# Tuning a nanobody against a VapC family toxin

The starting design was a 119-residue nanobody directed at a type II toxin-antitoxin system VapC family toxin from Cyanophyceae.

Target sequence: MSYVTTWCVITEACHILLKRTGTNAQQTFIHSLEIGAFEVFDLKVQDGKRISELMNQYSSLPMDLADASLIILAEHLGHGRILSVPAIKINHSVKRQKEE

Starting nanobody: QVQLVESGGGLVQAGGSLRLSCAASGSLDNIYSEGWYRQAPGKQRELVATIKSSGTIEYADSVKGRFTISRDNAKNTVYLQMNSLKPEDTAVYYCRHVLLGRYAVIIYWGQGTQVTVSS

Computed backbone of the complex, before any changes:
Amino acid sequence: MSYVTTWCVITEACHILLKRTGTNAQQTFIHSLEIGAFEVFDLKVQDGKRISELMNQYSSLPMDLADASLIILAEHLGHGRILSVPAIKINHSVKRQKEE
Amino acid sequence: QVQLVESGGGLVQAGGSLRLSCAASGSLDNIYSEGWYRQAPGKQRELVATIKSSGTIEYADSVKGRFTISRDNAKNTVYLQMNSLKPEDTAVYYCRHVLLGRYAVIIYWGQGTQVTVSS
């Protein structure tokens, strides 16, 4: 099992952690990326059109950039691309903080 | 927790058929796609076939017309029917599930099943 996320989601997590918990929590979360808790997928400029389509399609939710970025990642993986071999280890403590 | 278990591999003569199964143990939520990959010795793991939860199917060019991916939702199982097998199809075959989580995409791999096609 491995987890893949996007810099858009990481930015949102850091914003929440800084505002609700403080600098130490944000730094701990960033350290978890350094030790490979998540693999990170980079969006490209070419993804902008699809992002805009998704935001428009789901405007009633609404869908933010972080949400759209995960769907772009899933669409990329659904076309058979391989992002990670071997598997990524998980940092459960950082994940719990974001959920609060 | 989810475990993926492949089965149905083995030794078969060229021109023969095999059916691979990938059974998921445990509950799978928010499945985006399921697929089969293969890895021959000394080569990179490559796509064979994928099926999205929407029903969209994609095949590698090398297997189109010979392989068929399908899903049995009641059994939580994905199949790969392999017909007209060639020695070039010899590899370890892996199933992969891609789930859309709230904060990440989650990837599960099976342990693999060996397929050997003799000439």

All structures and binding outcomes here came from computation, and none was measured. Residues are numbered sequentially along each chain, without an antibody numbering scheme.

The nanobody's CDR3 lay alongside a target strand, with Val105 and Ile107 hydrogen-bonding backbone to backbone with the target's Val4 and Ser2. Its Val98, Leu100 and Val105 rested on a target helix bearing Leu70, Leu73, Ala74 and Leu77. Nearby, the binder's Arg96 hydrogen-bonded to the backbone of target Leu77 and Arg81, while CDR1, CDR2 and framework residues met the stretch from Ala74 to Ile82.

Each step mutated the current lead, meaning the best design so far, and was compared with it.

## Step 1: T50S

Carrying T50S, the complex was predicted to be about as stable as the starting design's. This CDR2 position only grazed the target's Gly78, with or without threonine's methyl group. A few neighboring contacts with target Gly78 and Gly80 disappeared at no evident cost. The lead stayed as it was.

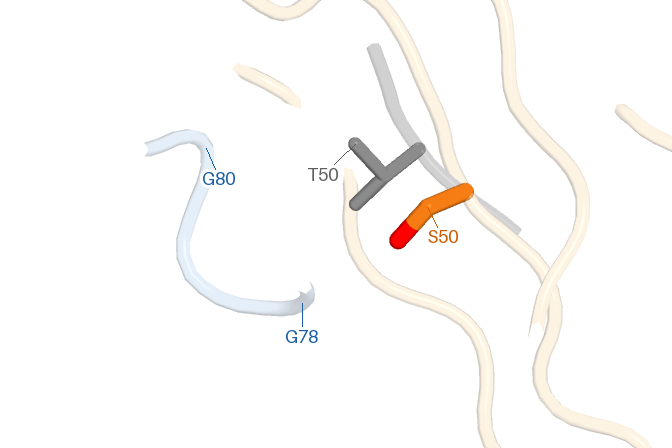
T50S near target Gly78 and Gly80, with the old side chain in gray, the new one in orange and target residues in blue. Dashes in these pictures mark polar contacts in a single prediction; the text follows the consensus of the predictions, so the two can differ.

## Step 2: S33R, Y103D and I106V

For S33R, Y103D and I106V together, the computed call was worse. The variant could not be placed reliably on the target. In CDR3, Tyr103 had leaned on the target's Lys98, and Ile106 on Met1 and Tyr3. Shrinking both may have cost packing, though the long arginine in CDR1 could also have disturbed the fit near target Gly78.

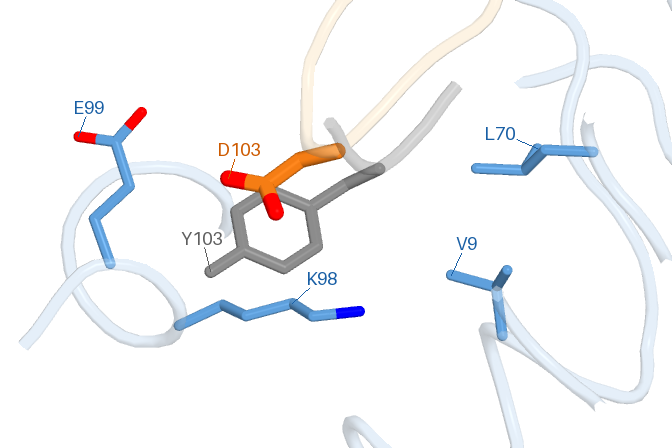
Y103D, laid onto the earlier pose, near target Val9, Leu70, Lys98 and Glu99.

## Step 3: V105I

The V105I variant was predicted to engage the target about as strongly as the current lead did. Isoleucine kept valine's backbone bond to target Val4 and its packing on Leu73, Ala74 and Leu77. Both side chains are hydrophobic and beta-branched, which suits a strand and probably explains the tolerance. Valine was retained.

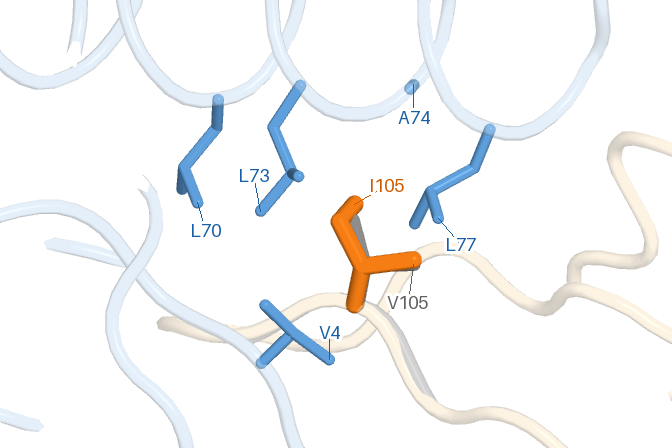
V105I, with the old binder laid onto the new pose, beside target Val4, Leu73, Ala74 and Leu77.

## Step 4: E58Y, V105K and Y108W

With E58Y, V105K and Y108W, the modelled complex appeared far less stable than the current lead's. No dependable pose emerged. The likeliest cause was lysine at 105, since burying a charge against the target's Leu73 and Leu77 would be costly. However, the mutations at 58, near target His79, and 108, on target Met1, may have contributed.

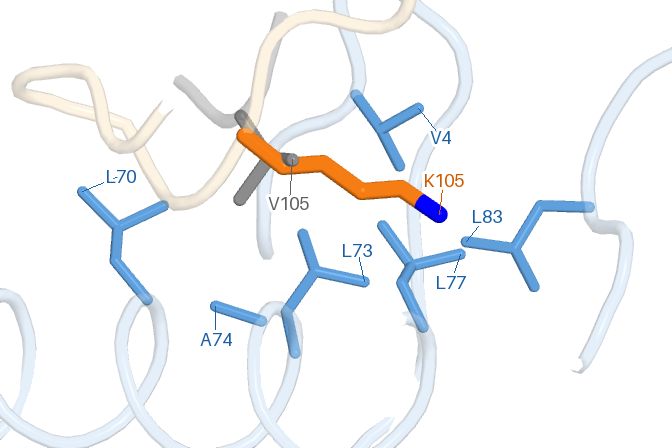
V105K, laid onto the earlier pose, among target Val4, Leu73, Ala74 and Leu77.

## Step 5: G101I

The prediction for G101I was worse than for the current lead. Gly101 in CDR3 had only brushed the target's Leu70, so contacts do not explain why the variant lacked a trustworthy pose. Glycine can adopt backbone angles that isoleucine cannot, and the loop may have needed that freedom to turn.

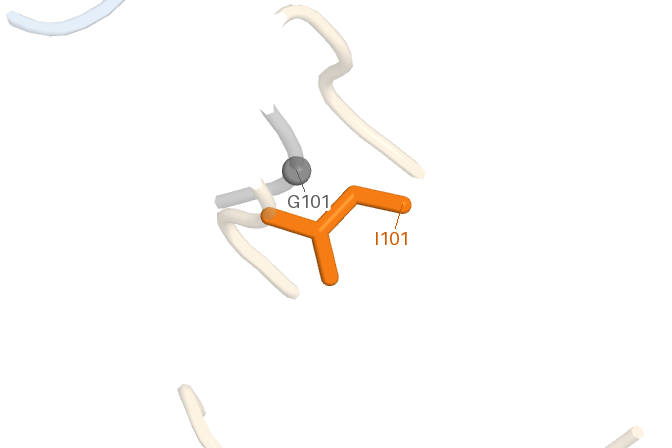
G101I, laid onto the earlier pose, with no target residue close enough to be drawn.

## Step 6: V98T, V105L and I107L

The variant with V98T, V105L and I107L was expected to bind less strongly than the current lead. Its placement was uncertain. All three original CDR3 side chains had touched the target's Leu77. Threonine brought a hydroxyl to that greasy patch, and the leucines removed beta-branching from the paired strand, so either polarity or shape could have been responsible.

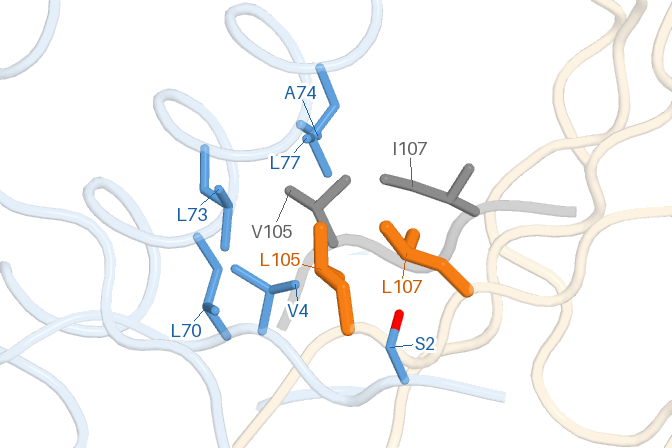
V105L and I107L beside target Ser2, Val4, Leu73 and Leu77.

## Step 7: Y32R, V98A and L100P

Carrying Y32R, V98A and L100P, the complex appeared less stable in the prediction. Again there was no convincing pose. The binder's Tyr32 had covered target Ala74, Glu75 and Gly78, while Val98 sat on Leu77 and Leu100 on Leu70. Together the mutations probably stripped hydrophobic cover from this helix, and proline may also have constrained CDR3.

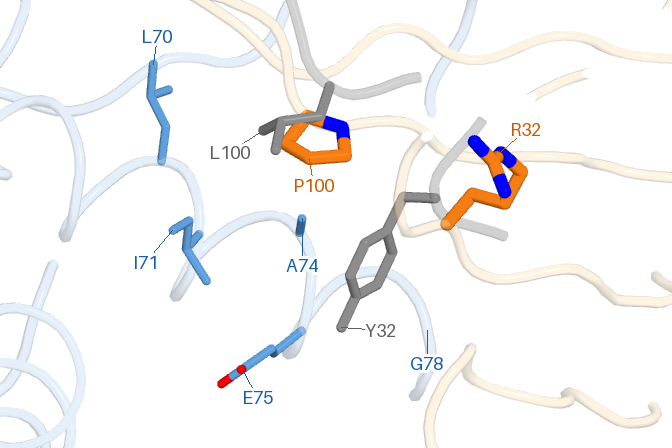
Y32R and L100P near target Leu70, Ala74, Glu75 and Gly78.

## Step 8: R96S, L100S and Y103V

R96S, L100S and Y103V drew a computed verdict of worse. The variant's position on the target was unresolved. Serine is too short to be likely to replace Arg96's bonds to the target backbone, and is a poor partner for the target's Leu70 at position 100. Valine also shortened the reach of position 103, so no single cause stood out.

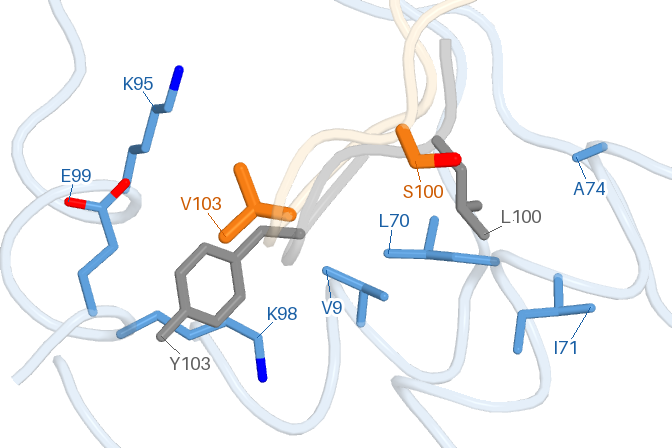
Y103V and L100S near target Val9, Leu70, Ala74 and Lys98.

## Step 9: A104F

The A104F variant was predicted to engage the target more strongly than the current lead did. Alanine at this CDR3 position had touched the target's Tyr3 and Phe38. Phenylalanine kept both and reached Thr5 too, plausibly filling space beside two aromatic rings that a methyl group had left open. The gain came despite lost contacts around target Gly78 and Gly80, and this variant became the lead.

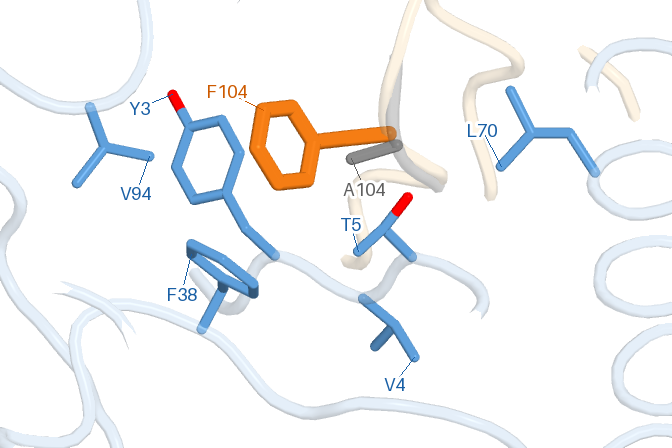
A104F beside target Tyr3, Thr5 and Phe38.

## Step 10: Y103I

With Y103I, the modelled complex appeared as stable as the current lead's. Isoleucine kept the backbone bond to target Thr5 and the packing on Val9, but gave up tyrosine's contacts with Lys98 and Glu99. Those outer contacts therefore seemed dispensable. The lead kept its tyrosine.

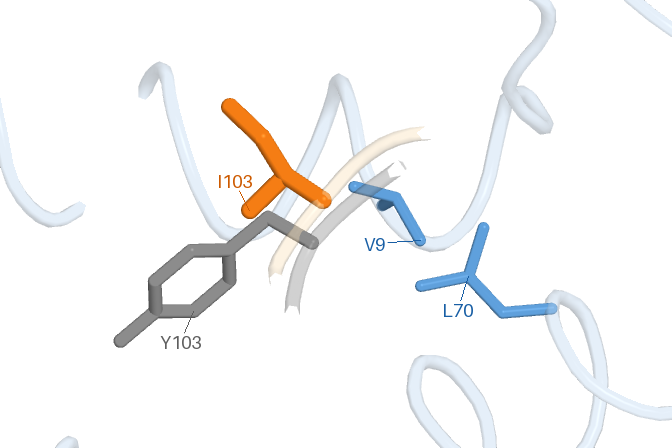
Y103I, with the old binder laid onto the new pose, near target Val9 and Leu70.

## Step 11: L100D, Y103S and F104M

For L100D, Y103S and F104M, the predicted call was far worse. No reliable pose was found. Aspartate put a charge where leucine had met the target's Leu70, serine offered little to Val9, and methionine replaced the ring against Tyr3 and Phe38. Any of these could have undermined the hydrophobic packing of CDR3.

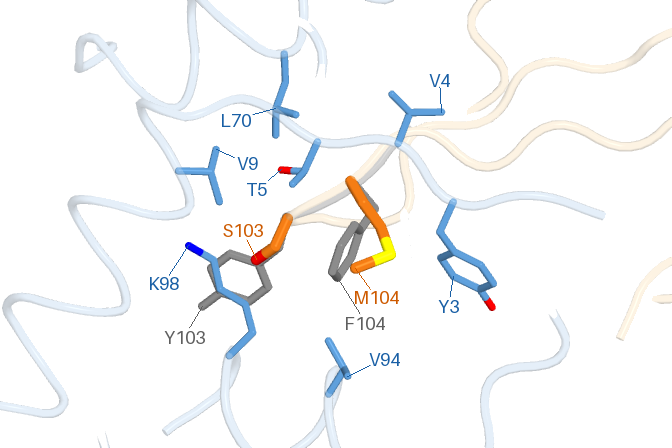
F104M and Y103S, laid onto the earlier pose, near target Tyr3, Thr5 and Val9.

## Step 12: Y32W, S33Y and V105R

The Y32W, S33Y and V105R variant was expected to bind far less strongly than the current lead. It could not be positioned with confidence. As in step 4, a long, charged residue replaced the valine facing target Leu73, Ala74 and Leu77. That repetition cast suspicion on position 105, although the bulkier CDR1 rings might also have crowded the helix.

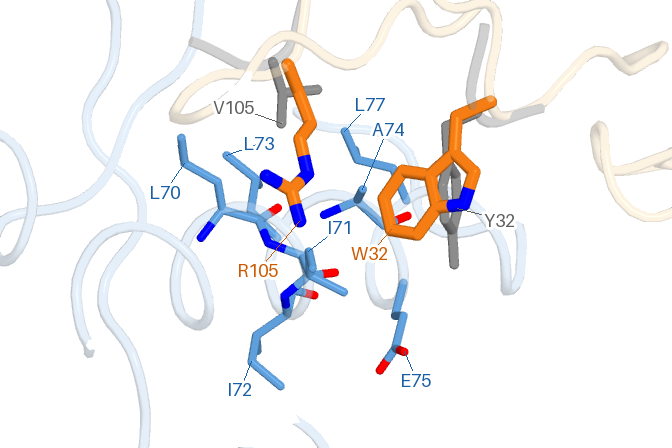
V105R and Y32W, laid onto the earlier pose, along target Leu73, Ala74, Glu75 and Leu77.

## Step 13: G101T, Y103I and F104V

Carrying G101T, Y103I and F104V, the computed complex appeared less stable than the current lead's. Val104 still touched the target's Tyr3 but lost Thr5 and Phe38, and Ile103 no longer packed on Val9. Since Y103I alone had been neutral, the likelier causes were the missing ring and the replacement of Gly101, whose threonine still only skimmed target Leu70.

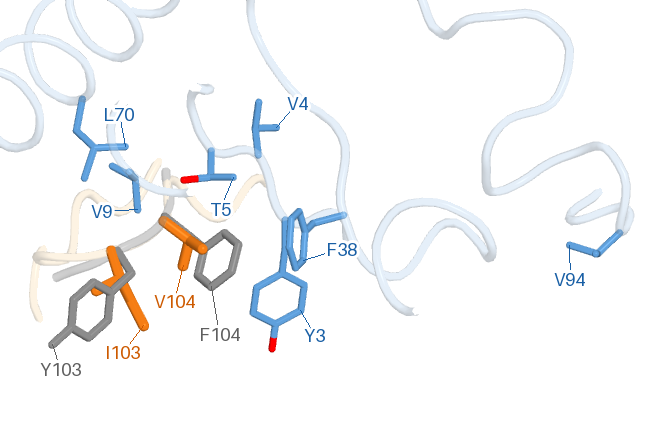
Y103I and F104V near target Tyr3, Thr5, Val9 and Phe38.

## Step 14: Y103P

The computed call on Y103P was no real difference. Proline preserved the backbone bond to target Thr5 but lost the packing on Val9, Lys98 and Glu99. Meanwhile the binder's Arg102 formed a salt bridge with target Glu12, which may have compensated. Position 103 seemed flexible about its side chain, and the lead was unchanged.

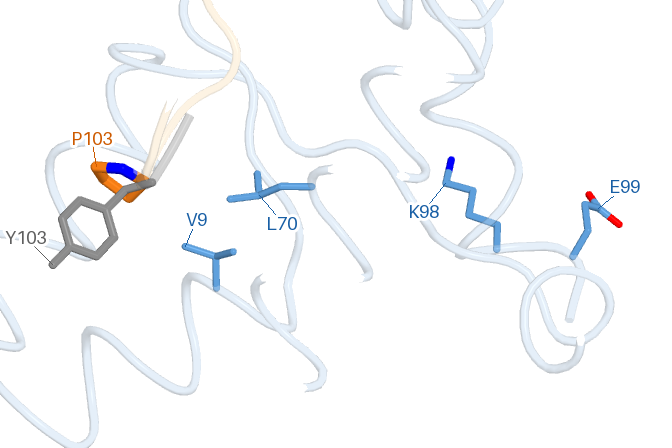
Y103P near target Val9, Lys98 and Glu99.

## Step 15: Y32F, R96G and Y103K

The variant with Y32F, R96G and Y103K was predicted to engage the target less strongly than the current lead did. Phe32 still packed on target Ala74 and Glu75, and Lys103 kept Thr5 and Val9. Gly96, however, lost arginine's bonds to the backbone of target Leu77 and Arg81, and framework packing on Gly80 and Ile82 fell away. Removing Arg96 was thus the most plausible cause, though it was not tested alone.

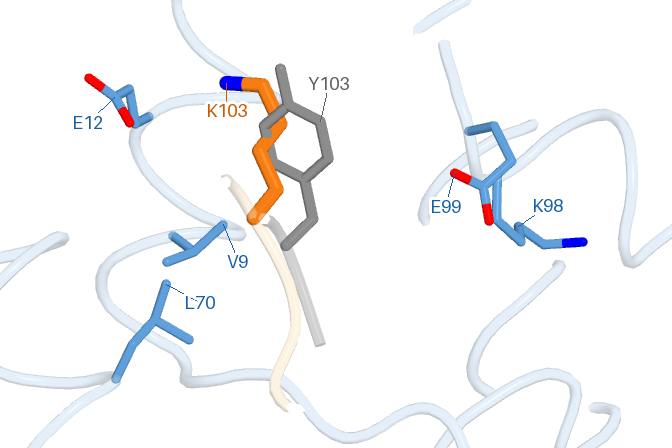
Y103K near target Val9, Glu12, Lys98 and Glu99.

## Step 16: V98L, L100F and Y108L

With V98L, L100F and Y108L, the modelled complex appeared more stable than the current lead's. Leu98 stayed on the target's Leu77 and Leu108 on Met1, while Phe100 spread from Leu70 onto Ile71 and Ala74. Broader hydrophobic cover of the helix was a reasonable explanation, but the credit belonged to the set. All three were carried forward.

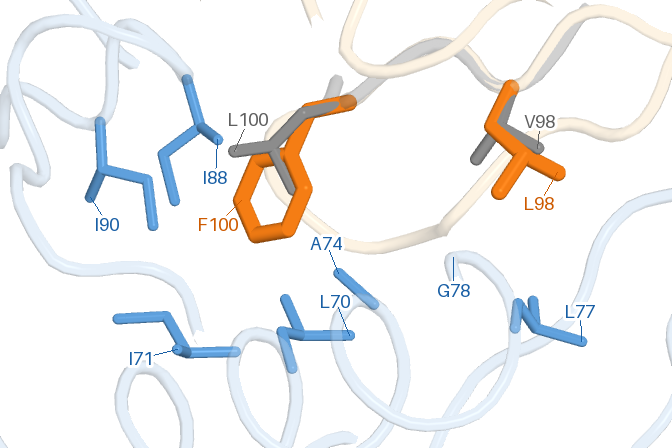
L100F and V98L, with the old binder laid onto the new pose, against target Leu70, Ile71, Ala74 and Leu77.

## Step 17: S54D, T56S and Y103I

For S54D, T56S and Y103I, the predicted call was better. In CDR2, Ser54 had made no lasting contact, whereas Asp54 packed on the target's Leu83 and hydrogen-bonded to its backbone, a job that suits a carboxylate. Position 56 stayed off the target. Ile103 kept target Thr5 and Val9 and added Phe29. The earlier neutrality of Y103I hinted at a role for Asp54, but the background had changed since then. All three entered the lead.

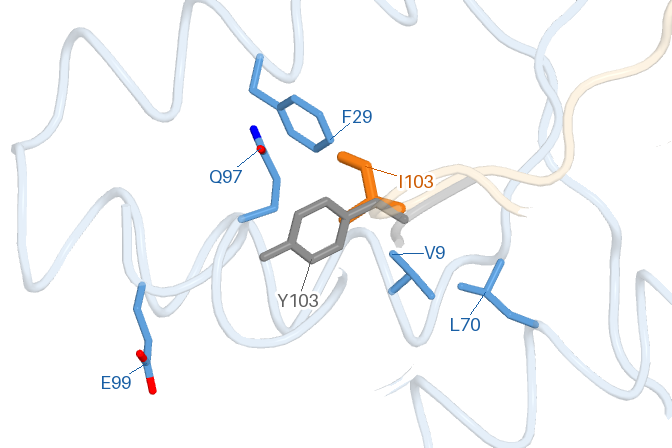
Y103I beside target Val9 and Phe29.

## Step 18: D29L, I103Y and F104A

The D29L, I103Y and F104A variant was expected to bind less strongly than the current lead. The binder's position 29 made no persistent contact either way. Tyr103 lost the target's Phe29, and Ala104 kept Tyr3 and Phe38 but lost Val4 and Thr5. This was consistent with step 9, where the ring at 104 had helped by itself.

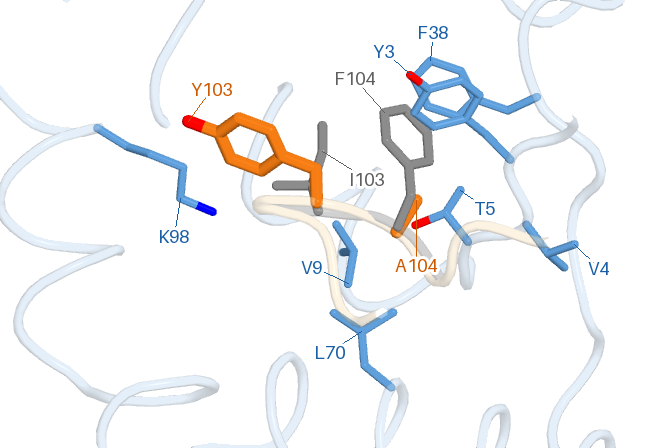
I103Y and F104A near target Tyr3, Val4, Thr5, Val9 and Phe38.

## Step 19: R96N, F100Y and I107E

Carrying R96N, F100Y and I107E, the predicted complex appeared far less stable than the current lead's. Asn96 lost the bond to the backbone of target Leu77, and Tyr100 kept Ala74 but lost Ile90. Glu107 still paired with target Ser2 yet no longer packed on Val4 or Leu77, suggesting that backbone pairing needed hydrophobic support. The binder's Tyr32 and Asp54 also lost their hydrogen bonds to the target backbone.

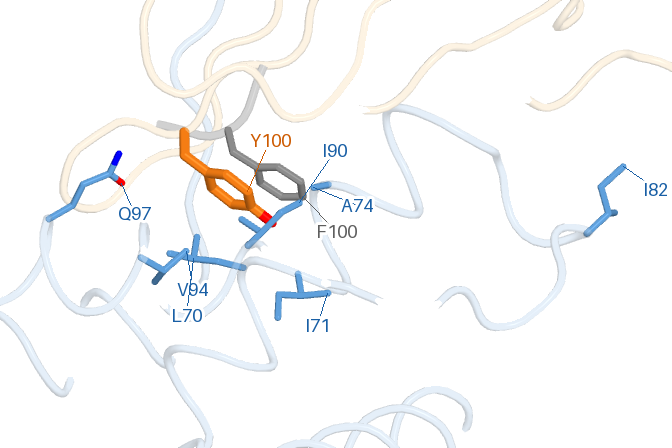
F100Y near target Leu70, Ala74 and Ile90.

## The resulting design

The best design overall came from step 17 and carried S54D, T56S, V98L, L100F, Y103I, A104F and Y108L. It was predicted to bind far better than the starting nanobody, with a confidently modelled interface.

Final nanobody: QVQLVESGGGLVQAGGSLRLSCAASGSLDNIYSEGWYRQAPGKQRELVATIKSDGSIEYADSVKGRFTISRDNAKNTVYLQMNSLKPEDTAVYYCRHLLFGRIFVIILWGQGTQVTVSS

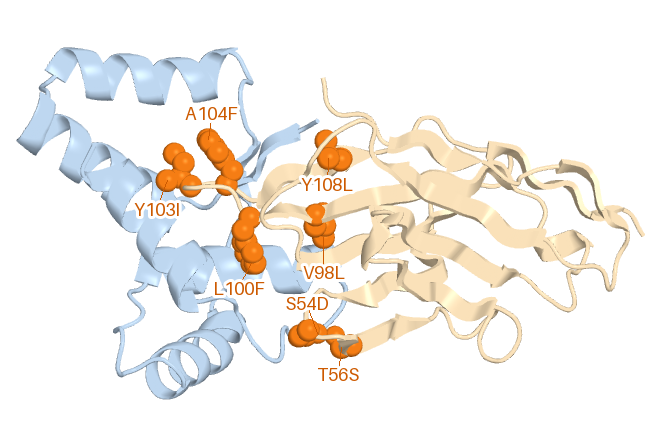
The final complex, with the target in pale blue, the binder in pale orange and side chains that differ from the start as orange spheres.

## What this target wants from a binder

The predictions favored a CDR3 that paired its backbone with the target's Ser2, Val4 and Thr5 and covered the adjoining surface with hydrophobic side chains. On the binder, that meant valine or isoleucine at 105 and isoleucine at 107, facing target Leu77. Phenylalanine at 104, against target Tyr3 and Phe38, was the only mutation to help on its own. Leu98 and Phe100 suited the target helix, and Ile106 and Leu108 covered target Met1.

Around this core, the models favored polar groups that reached the target backbone, namely Arg96 to Leu77 and Asp54 to Leu83. The binder's Tyr32 both packed on and hydrogen-bonded to target Ala74. Position 103 accepted tyrosine, isoleucine or proline, and position 50 either threonine or serine.

The predictions argued against charge at binder positions 100, 105 and 107, smaller residues at 96, 100 and 104, and replacing Gly101 with a beta-branched residue. Apart from G101I, these warnings rest on combined mutations, so they are less certain for any single position.